Client: The target is a DUF4406 domain-containing protein from Vibrio: MCKTSLTLEDLKQLRKDEGRLTIYISGAMTGHKNFNHSEFFRVEDIIKEAGHIPLNPARNPKGLKYEQYMKLSFSDLFVSNAIVRLSGWMNSKGALAEVFAAHSLGLKIIDER

The starting minibinder is: SLVEKYVNSEEFKKVKKYTDEKEGMNQEELNKSFVEFVKENYGLDLLKQLLADYEDSEDPKERELFEVIKKELEKQ

Here is the predicted structure of the unmutated complex.
């Protein structure tokens, strides 16, 4: 059965249908597979290649407190049209908060796969 | 600002409380608590969206969550 949500494969069609979107990348930043940073930048490149504007929290300064990171994330979300949920997002404290906020804001939901 | 408004909102306070309580749960407990939290705070419509999102997933963790969501929706 086909997946009903948007994925990264849909980004080029979205560019044609809706124009340039600002897209926040959400997912686990630490832990498993050693620091999900490479996935944030890989997805950033995919978003750029499709003609959209990525907002990538992996570019945030290191050493901030959790509350500071969340304020940066929410600032980006409030200017975003869509959110990409990286695989495993539901197991990340920060990504959970970002996804729930995105849902409340009515952003498009896009899955990594 | 909108950010300060959201951070002080009842919605975010509930989310933060939920995420703080995750500490120490195994995966089965996490899946169950996630589904209950979504149902209580965002309703069955979000659970239905999540079910559809994971229907064809090949990731074992997503498959496990899918089954918990499916079971909860079947109670309705």
């Amino acid at each position: 059965m086909c997946k009903t949500s948007l994925t990264l494969e849909d980004l080029k069609q979205l560019r044609k249908d809706e124009g340039r979107l600002t897209i926040y990348i959400s997912g686990a930043m630490t832990g498993h597979k050693n620091f999900n940073h490479s996935e944030f930048f890989r997805v950033e490149d995919i978003i750029k290649e499709a003609g959209h504007i990525p907002l990538n929290p992996a570019r945030n300064p290191k050493g901030l407190k959790y509350e500071q990171y969340m304020k940066l994330s929410f600032s980006d979300l409030f200017v975003s049209n869509a959110i990409v949920r990286l695989s495993g997002w539901m197991n990340s404290k920060g990504a959970l908060a970002e996804v729930f906020a995105a849902h409340s804001l009515g952003l498009k939901i896009i899955d990594e796969r | 600002s909108l950010v300060e408004k959201y951070v002080n909102s009842e919605e975010f306070k509930k989310v933060k409380k939920y995420t703080d309580e995750k500490e120490g749960m195994n995966q089965e407990e996490l899946n169950k608590s996630f589904v209950e939290f979504v149902k209580e705070n965002y309703g069955l419509d979000l659970l239905k969206q999540l079910l559809a999102d994971y229907e064809d997933s090949e990731d074992p963790k997503e498959r496990e969550l899918f089954e918990v969501i499916k079971k909860e929706l079947e109670k309705q």

Consultant: Every structure and outcome here is computed, with nothing measured in a lab.

Client: Does binding get worse or better with the binder substitutions Val3Gln and Ala52Tyr?

Consultant: Worse, most likely, so the start remains the incumbent. Val3 rests against the target's Lys71, Phe74, Ser75 and Phe78, and Ala52 against its Thr4. The variant has no reliable pose. Polar glutamine may suit the aromatic patch poorly, or tyrosine may be too bulky.

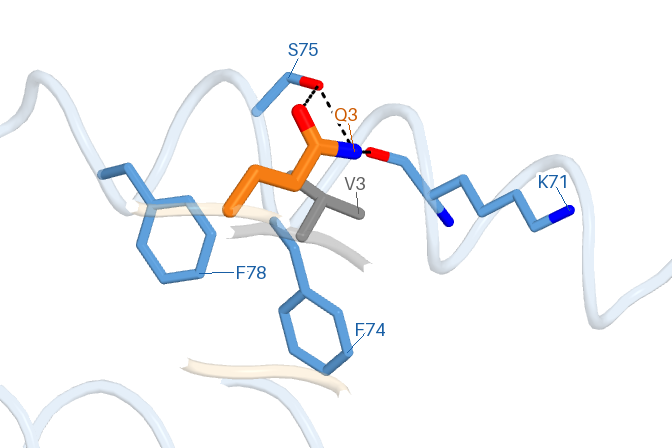
Val3Gln beside target Lys71, Phe74, Ser75 and Phe78, with the old side chain gray, the new one orange and target residues blue. Dashes in these pictures mark polar contacts in a single prediction; the text counts only contacts that most of the models share.

Client: Any binding benefit from Val7Met?

Consultant: Yes, a large predicted benefit, and this becomes the incumbent. In the binder's first helix, valine touches only target Phe74, while methionine also reaches Lys71. Its longer, flexible side chain probably covers that surface better. Elsewhere, binder Lys22 gains a hydrogen bond to the target's Met90 backbone.

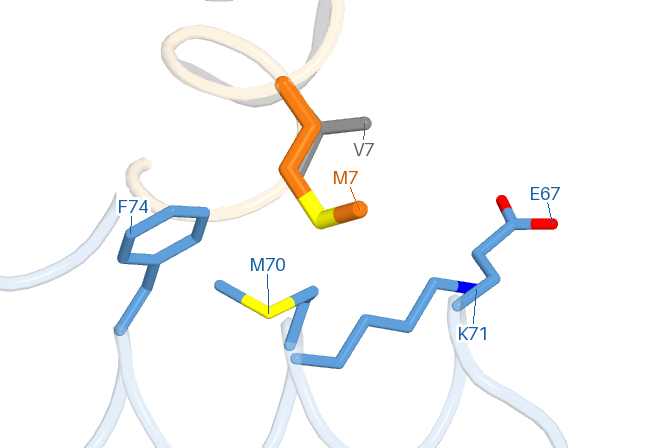
Val7Met beside target Glu67, Met70, Lys71 and Phe74.

Client: How would binding shift if the binder took on Tyr42Phe and Leu65Gly?

Consultant: It would likely weaken sharply, so neither is kept. Tyr42 lies against target Phe100 and His103, and Leu65 against target Met90. The variant cannot be placed confidently. Glycine removes a packing side chain and may loosen the fifth helix, though losing the tyrosine hydroxyl could also matter.

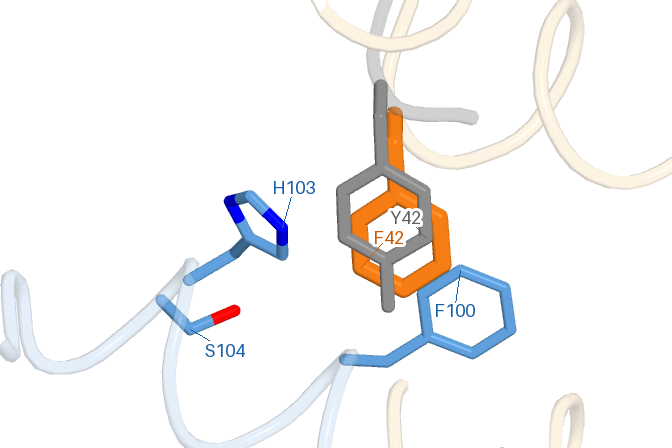
Tyr42Phe beside target Phe100, His103 and Ser104.

Client: Does Val3Ser with Tyr54Glu improve recognition of the target?

Consultant: No, predicted recognition worsens greatly, and the incumbent stays. Ser3 hydrogen-bonds to the target's Lys71 backbone and still touches Phe74, but loses Ser75 and Phe78. Tyr54 hydrogen-bonds to target Trp89 and contacts Met90, whereas Glu54 does neither and sits near the target's negative Asp111. Both lost packing and repulsion may contribute.

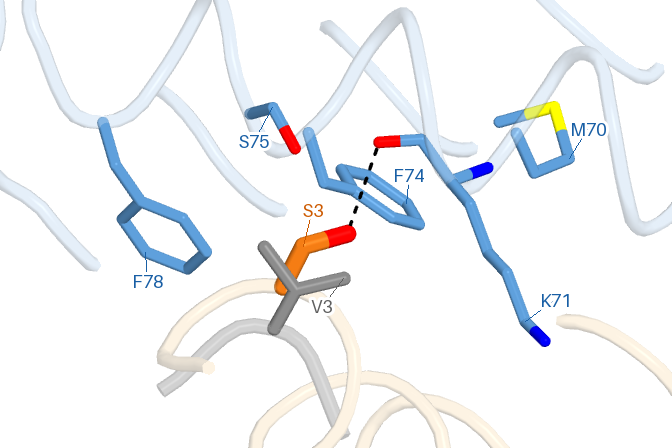
Val3Ser beside target Lys71, Phe74, Ser75 and Phe78.

Client: Should I expect Leu30Gln with Lys48Arg to leave binding intact, or change it?

Consultant: Expect a change for the better, and both join the incumbent. Leu30 only grazes target Asn91, Gln30 has no lasting target contact, and position 48 has none before or after. The contacts don't explain this gain.

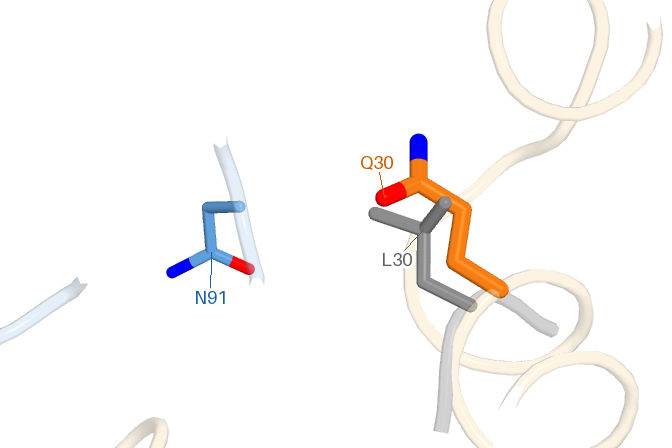
Leu30Gln beside target Asn91.

Client: Does the variant with Val15Thr and Thr19Glu enhance binding?

Consultant: No, it greatly reduces predicted binding and is dropped. In the second helix, Val15 touches target Ala97 and Phe100, but threonine keeps only Ala97. Glu19 retains Thr19's contacts with target Lys93 and Leu96, adding hydrogen bonds to Tyr66 and the backbone of Gly94 and Ala97. Lost nonpolar contact at position 15 may be the cost, but the pair doesn't isolate it.

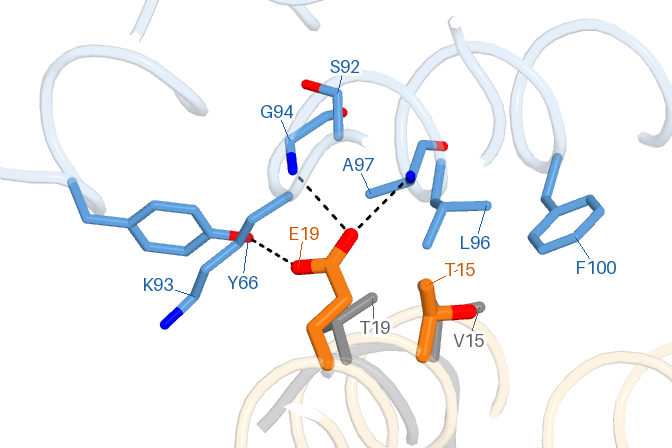
Val15Thr and Thr19Glu beside target Tyr66, Lys93, Leu96, Ala97 and Phe100.

Client: Is binding worse or better with Val3Ile and Tyr6Gly?

Consultant: Much worse, most likely, so the incumbent stands. Binder Val3 and Tyr6 both cover target Phe74 and Phe78, with Tyr6 also reaching Ala101. No trustworthy pose emerges. Isoleucine is a modest change, so I suspect glycine, which removes a ring and tends to destabilize helices.

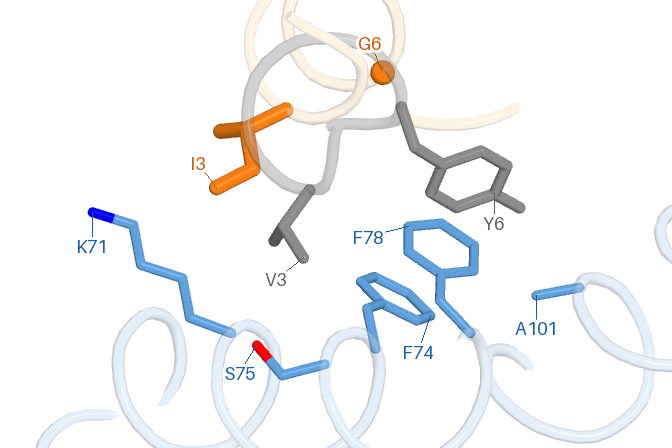
Val3Ile and Tyr6Gly laid onto the earlier design's pose, beside target Phe74, Phe78 and Ala101.

Client: Any binding benefit from Lys16Met?

Consultant: None. It's a large predicted liability and isn't kept. Lysine lies against target Tyr66, and methionine keeps that contact while adding target Lys93. The lost charge might matter, but the contacts don't account for the drop.

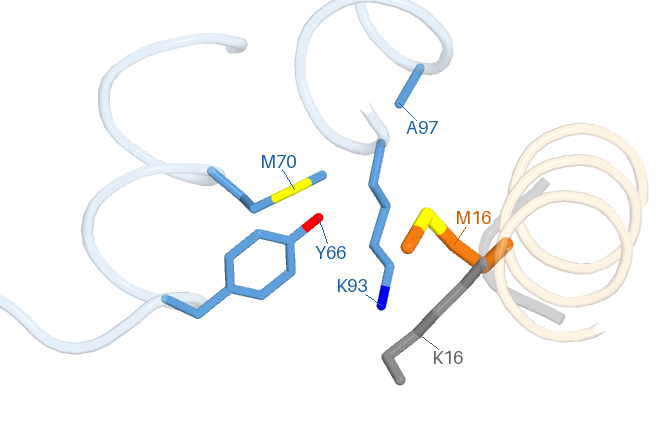
Lys16Met beside target Tyr66, Met70, Lys93 and Ala97.

Client: How would binding shift with Met7Asp and Glu11Ile?

Consultant: It would likely weaken greatly, so both are discarded. The incumbent's Met7 touches target Met70, Lys71 and Phe74, while aspartate holds no stable contact. Ile11 trades glutamate's hydrogen bond to target Ser104 for packing against Ala101, Ser104 and Leu105. The binder shifts, and its Leu2 and Val3 lose contacts. A short, charged side chain plausibly suits methionine's greasy site poorly.

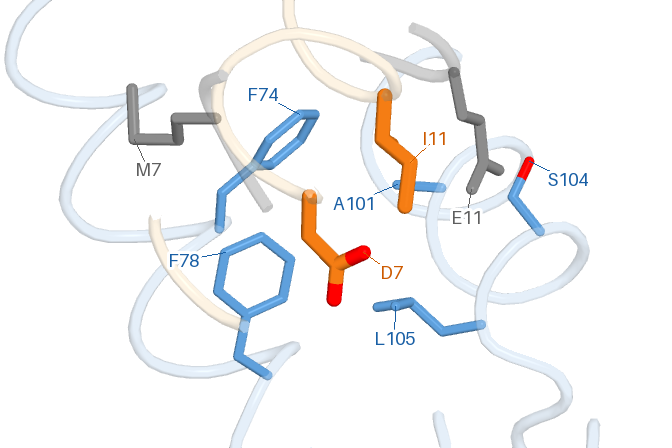
Met7Asp and Glu11Ile, with the old binder laid onto the new pose, beside target Phe74, Ala101, Ser104 and Leu105.

Client: Does Glu55Asn confer improved recognition?

Consultant: No, predicted recognition is essentially unaffected, and the incumbent stays. Either residue in this binder loop only brushes target Met1. Binder Ala52 and Asp53 gain contacts near the target's amino terminus, without evident benefit.

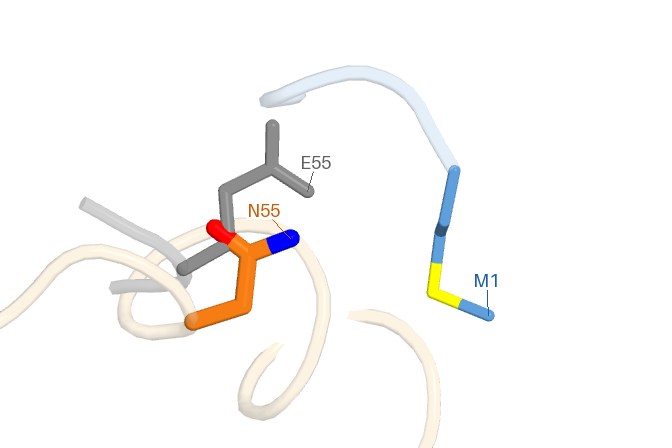
Glu55Asn beside target Met1.

Client: Should I expect Tyr6Met with Met7Trp to leave binding intact, or change it?

Consultant: Expect a large change for the worse, so neither carries forward. Together, Tyr6 and Met7 cover target Met70, Lys71, Phe74, Phe78 and Ala101. The variant's placement is uncertain. Both replacements are hydrophobic, which suggests that shape matters here too.

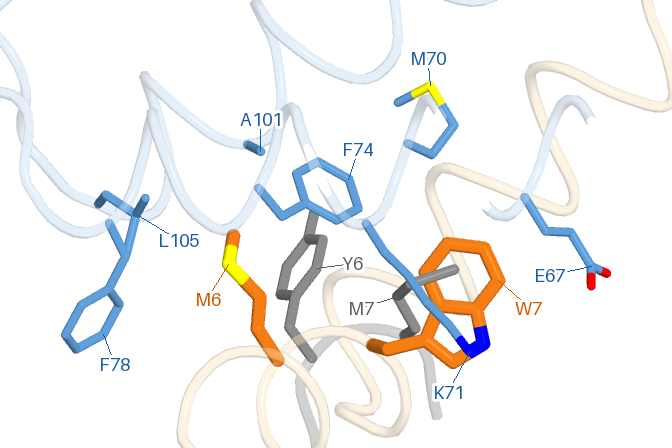
Tyr6Met and Met7Trp beside target Met70, Lys71, Phe74, Phe78 and Ala101.

Client: Does the variant with Phe12Val and Leu50Phe enhance binding?

Consultant: No, modelled binding falls steeply, and the incumbent holds. Phe12 meets target Phe74, and Leu50 meets target Trp89. Valine might leave a gap and phenylalanine might crowd its neighbors, but there is no dependable pose to show either.

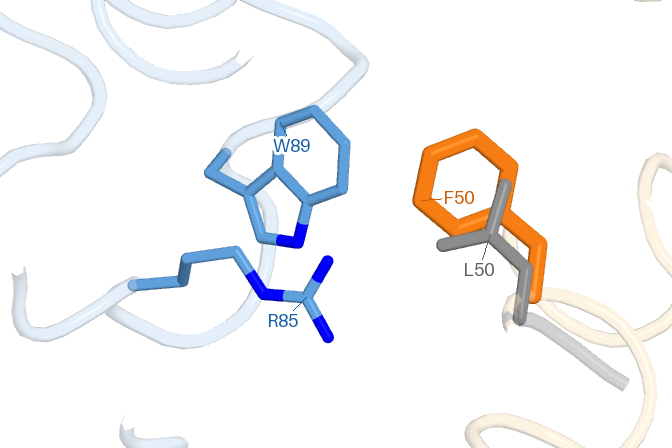
Leu50Phe beside target Arg85 and Trp89.

Client: Does binding get worse or better with Tyr42Met?

Consultant: Most likely neither, so tyrosine stays. Methionine contacts the same target residues, Phe100 and His103, suggesting that this third-helix position can do without the ring or its hydroxyl. That makes Leu65Gly the likelier culprit in the earlier pair with Tyr42Phe.

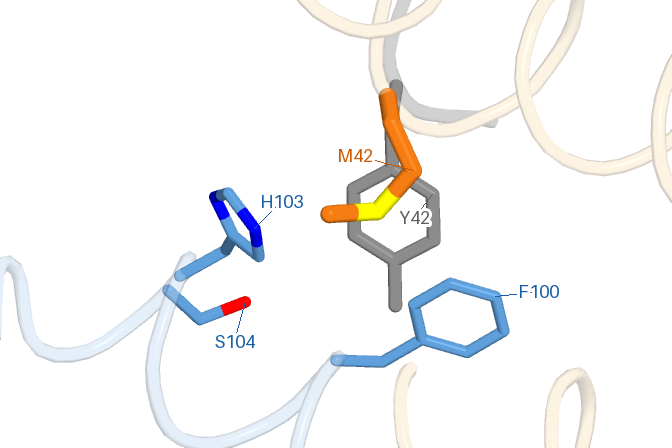
Tyr42Met beside target Phe100, His103 and Ser104.

Client: Any binding benefit from Lys22Arg?

Consultant: Yes, a predicted benefit, and it is carried forward. In the incumbent it replaces, Lys22 only leans on target Leu96, without the hydrogen bond seen earlier. Arginine keeps that packing and bonds to the target's Met90 backbone. Its longer reach and multiple donors probably make that carbonyl easier to engage.

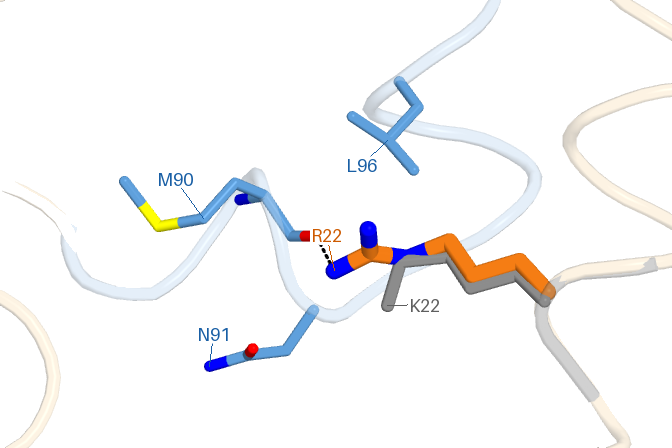
Lys22Arg beside target Met90, Asn91 and Leu96.

Client: How would binding shift if the binder took on Thr19Glu and Asp53Glu?

Consultant: It would likely weaken sharply, so the incumbent stays. Glu19 again adds hydrogen bonds to target Tyr66, Gly94 and Ala97. In the fourth helix, Glu53 keeps aspartate's salt bridge to target Arg85 and remains near Asp111, but loses the hydrogen bond to Ser5. The longer acid may fit less well.

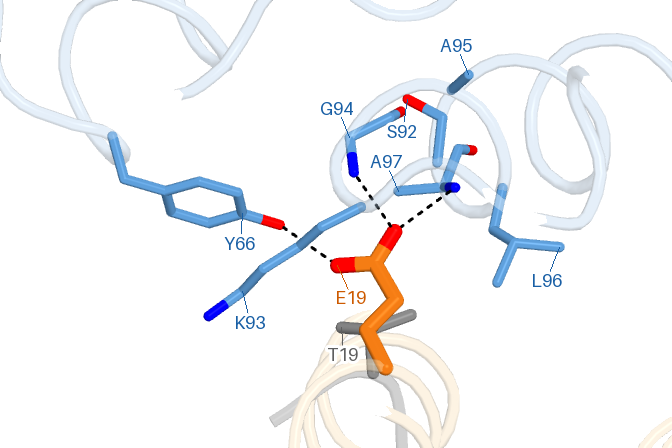
Thr19Glu beside target Tyr66, Lys93, Gly94, Leu96 and Ala97.

Client: Does Leu2Glu with Thr19Glu improve recognition?

Consultant: No, predicted recognition is about the same, and neither is adopted. Glu2 touches target Phe78 as leucine does, and Glu19 makes the same added hydrogen bonds. Thr19Glu thus seems tolerable, pointing to Val15Thr and Asp53Glu in the earlier losses, although neither appears alone.

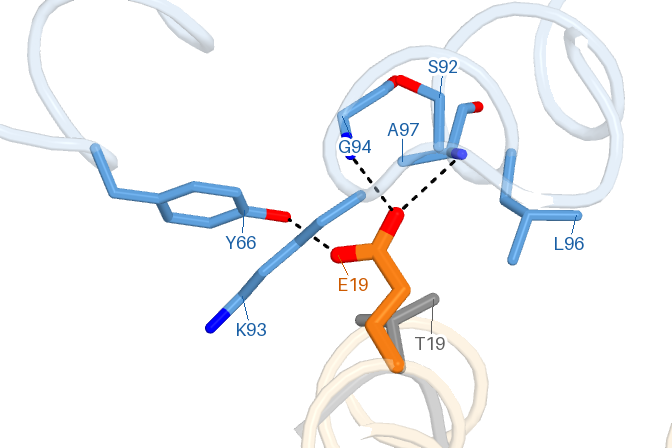
Thr19Glu with target Tyr66, Ser92, Lys93, Gly94, Leu96 and Ala97.

Client: Which design ranks best overall?

Consultant: The one carrying Val7Met, Lys22Arg, Leu30Gln and Lys48Arg, predicted to bind far better than the start and with a confidently modelled interface: SLVEKYMNSEEFKKVKKYTDEREGMNQEEQNKSFVEFVKENYGLDLLRQLLADYEDSEDPKERELFEVIKKELEKQ

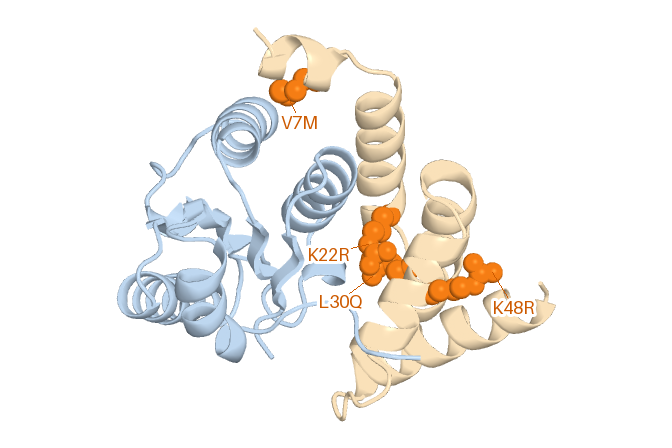
The whole final complex, with the target pale blue, the binder pale orange and side chains that differ from the start as orange spheres.

Client: What does this target want from a binder?

Consultant: The predictions favor well-fitted hydrophobic side chains around target Phe74 and Phe78, supplied by binder Val3, Tyr6, Phe12 and Met7, with the clearest evidence for Met7. Target Phe100 is covered by binder Val15, Phe37, Val38 and Tyr42, where methionine also serves at 42. Binder Tyr54 and Leu65 cover target Met90.

Among polar contacts, they favor binder Arg22 reaching the target's Met90 backbone and, less certainly, binder Asp53 linking target Ser5 and Arg85. Binder Lys16 is preferred to methionine, and Gln30 with Arg48 is favored as a pair, in both cases for unclear reasons.

They disfavor glycine or polar residues at the main packing positions, big size changes there, and a new acid near target Asp111, though these warnings rest on paired substitutions. Extra hydrogen bonds, like those of binder Glu19, do not guarantee stronger predicted binding.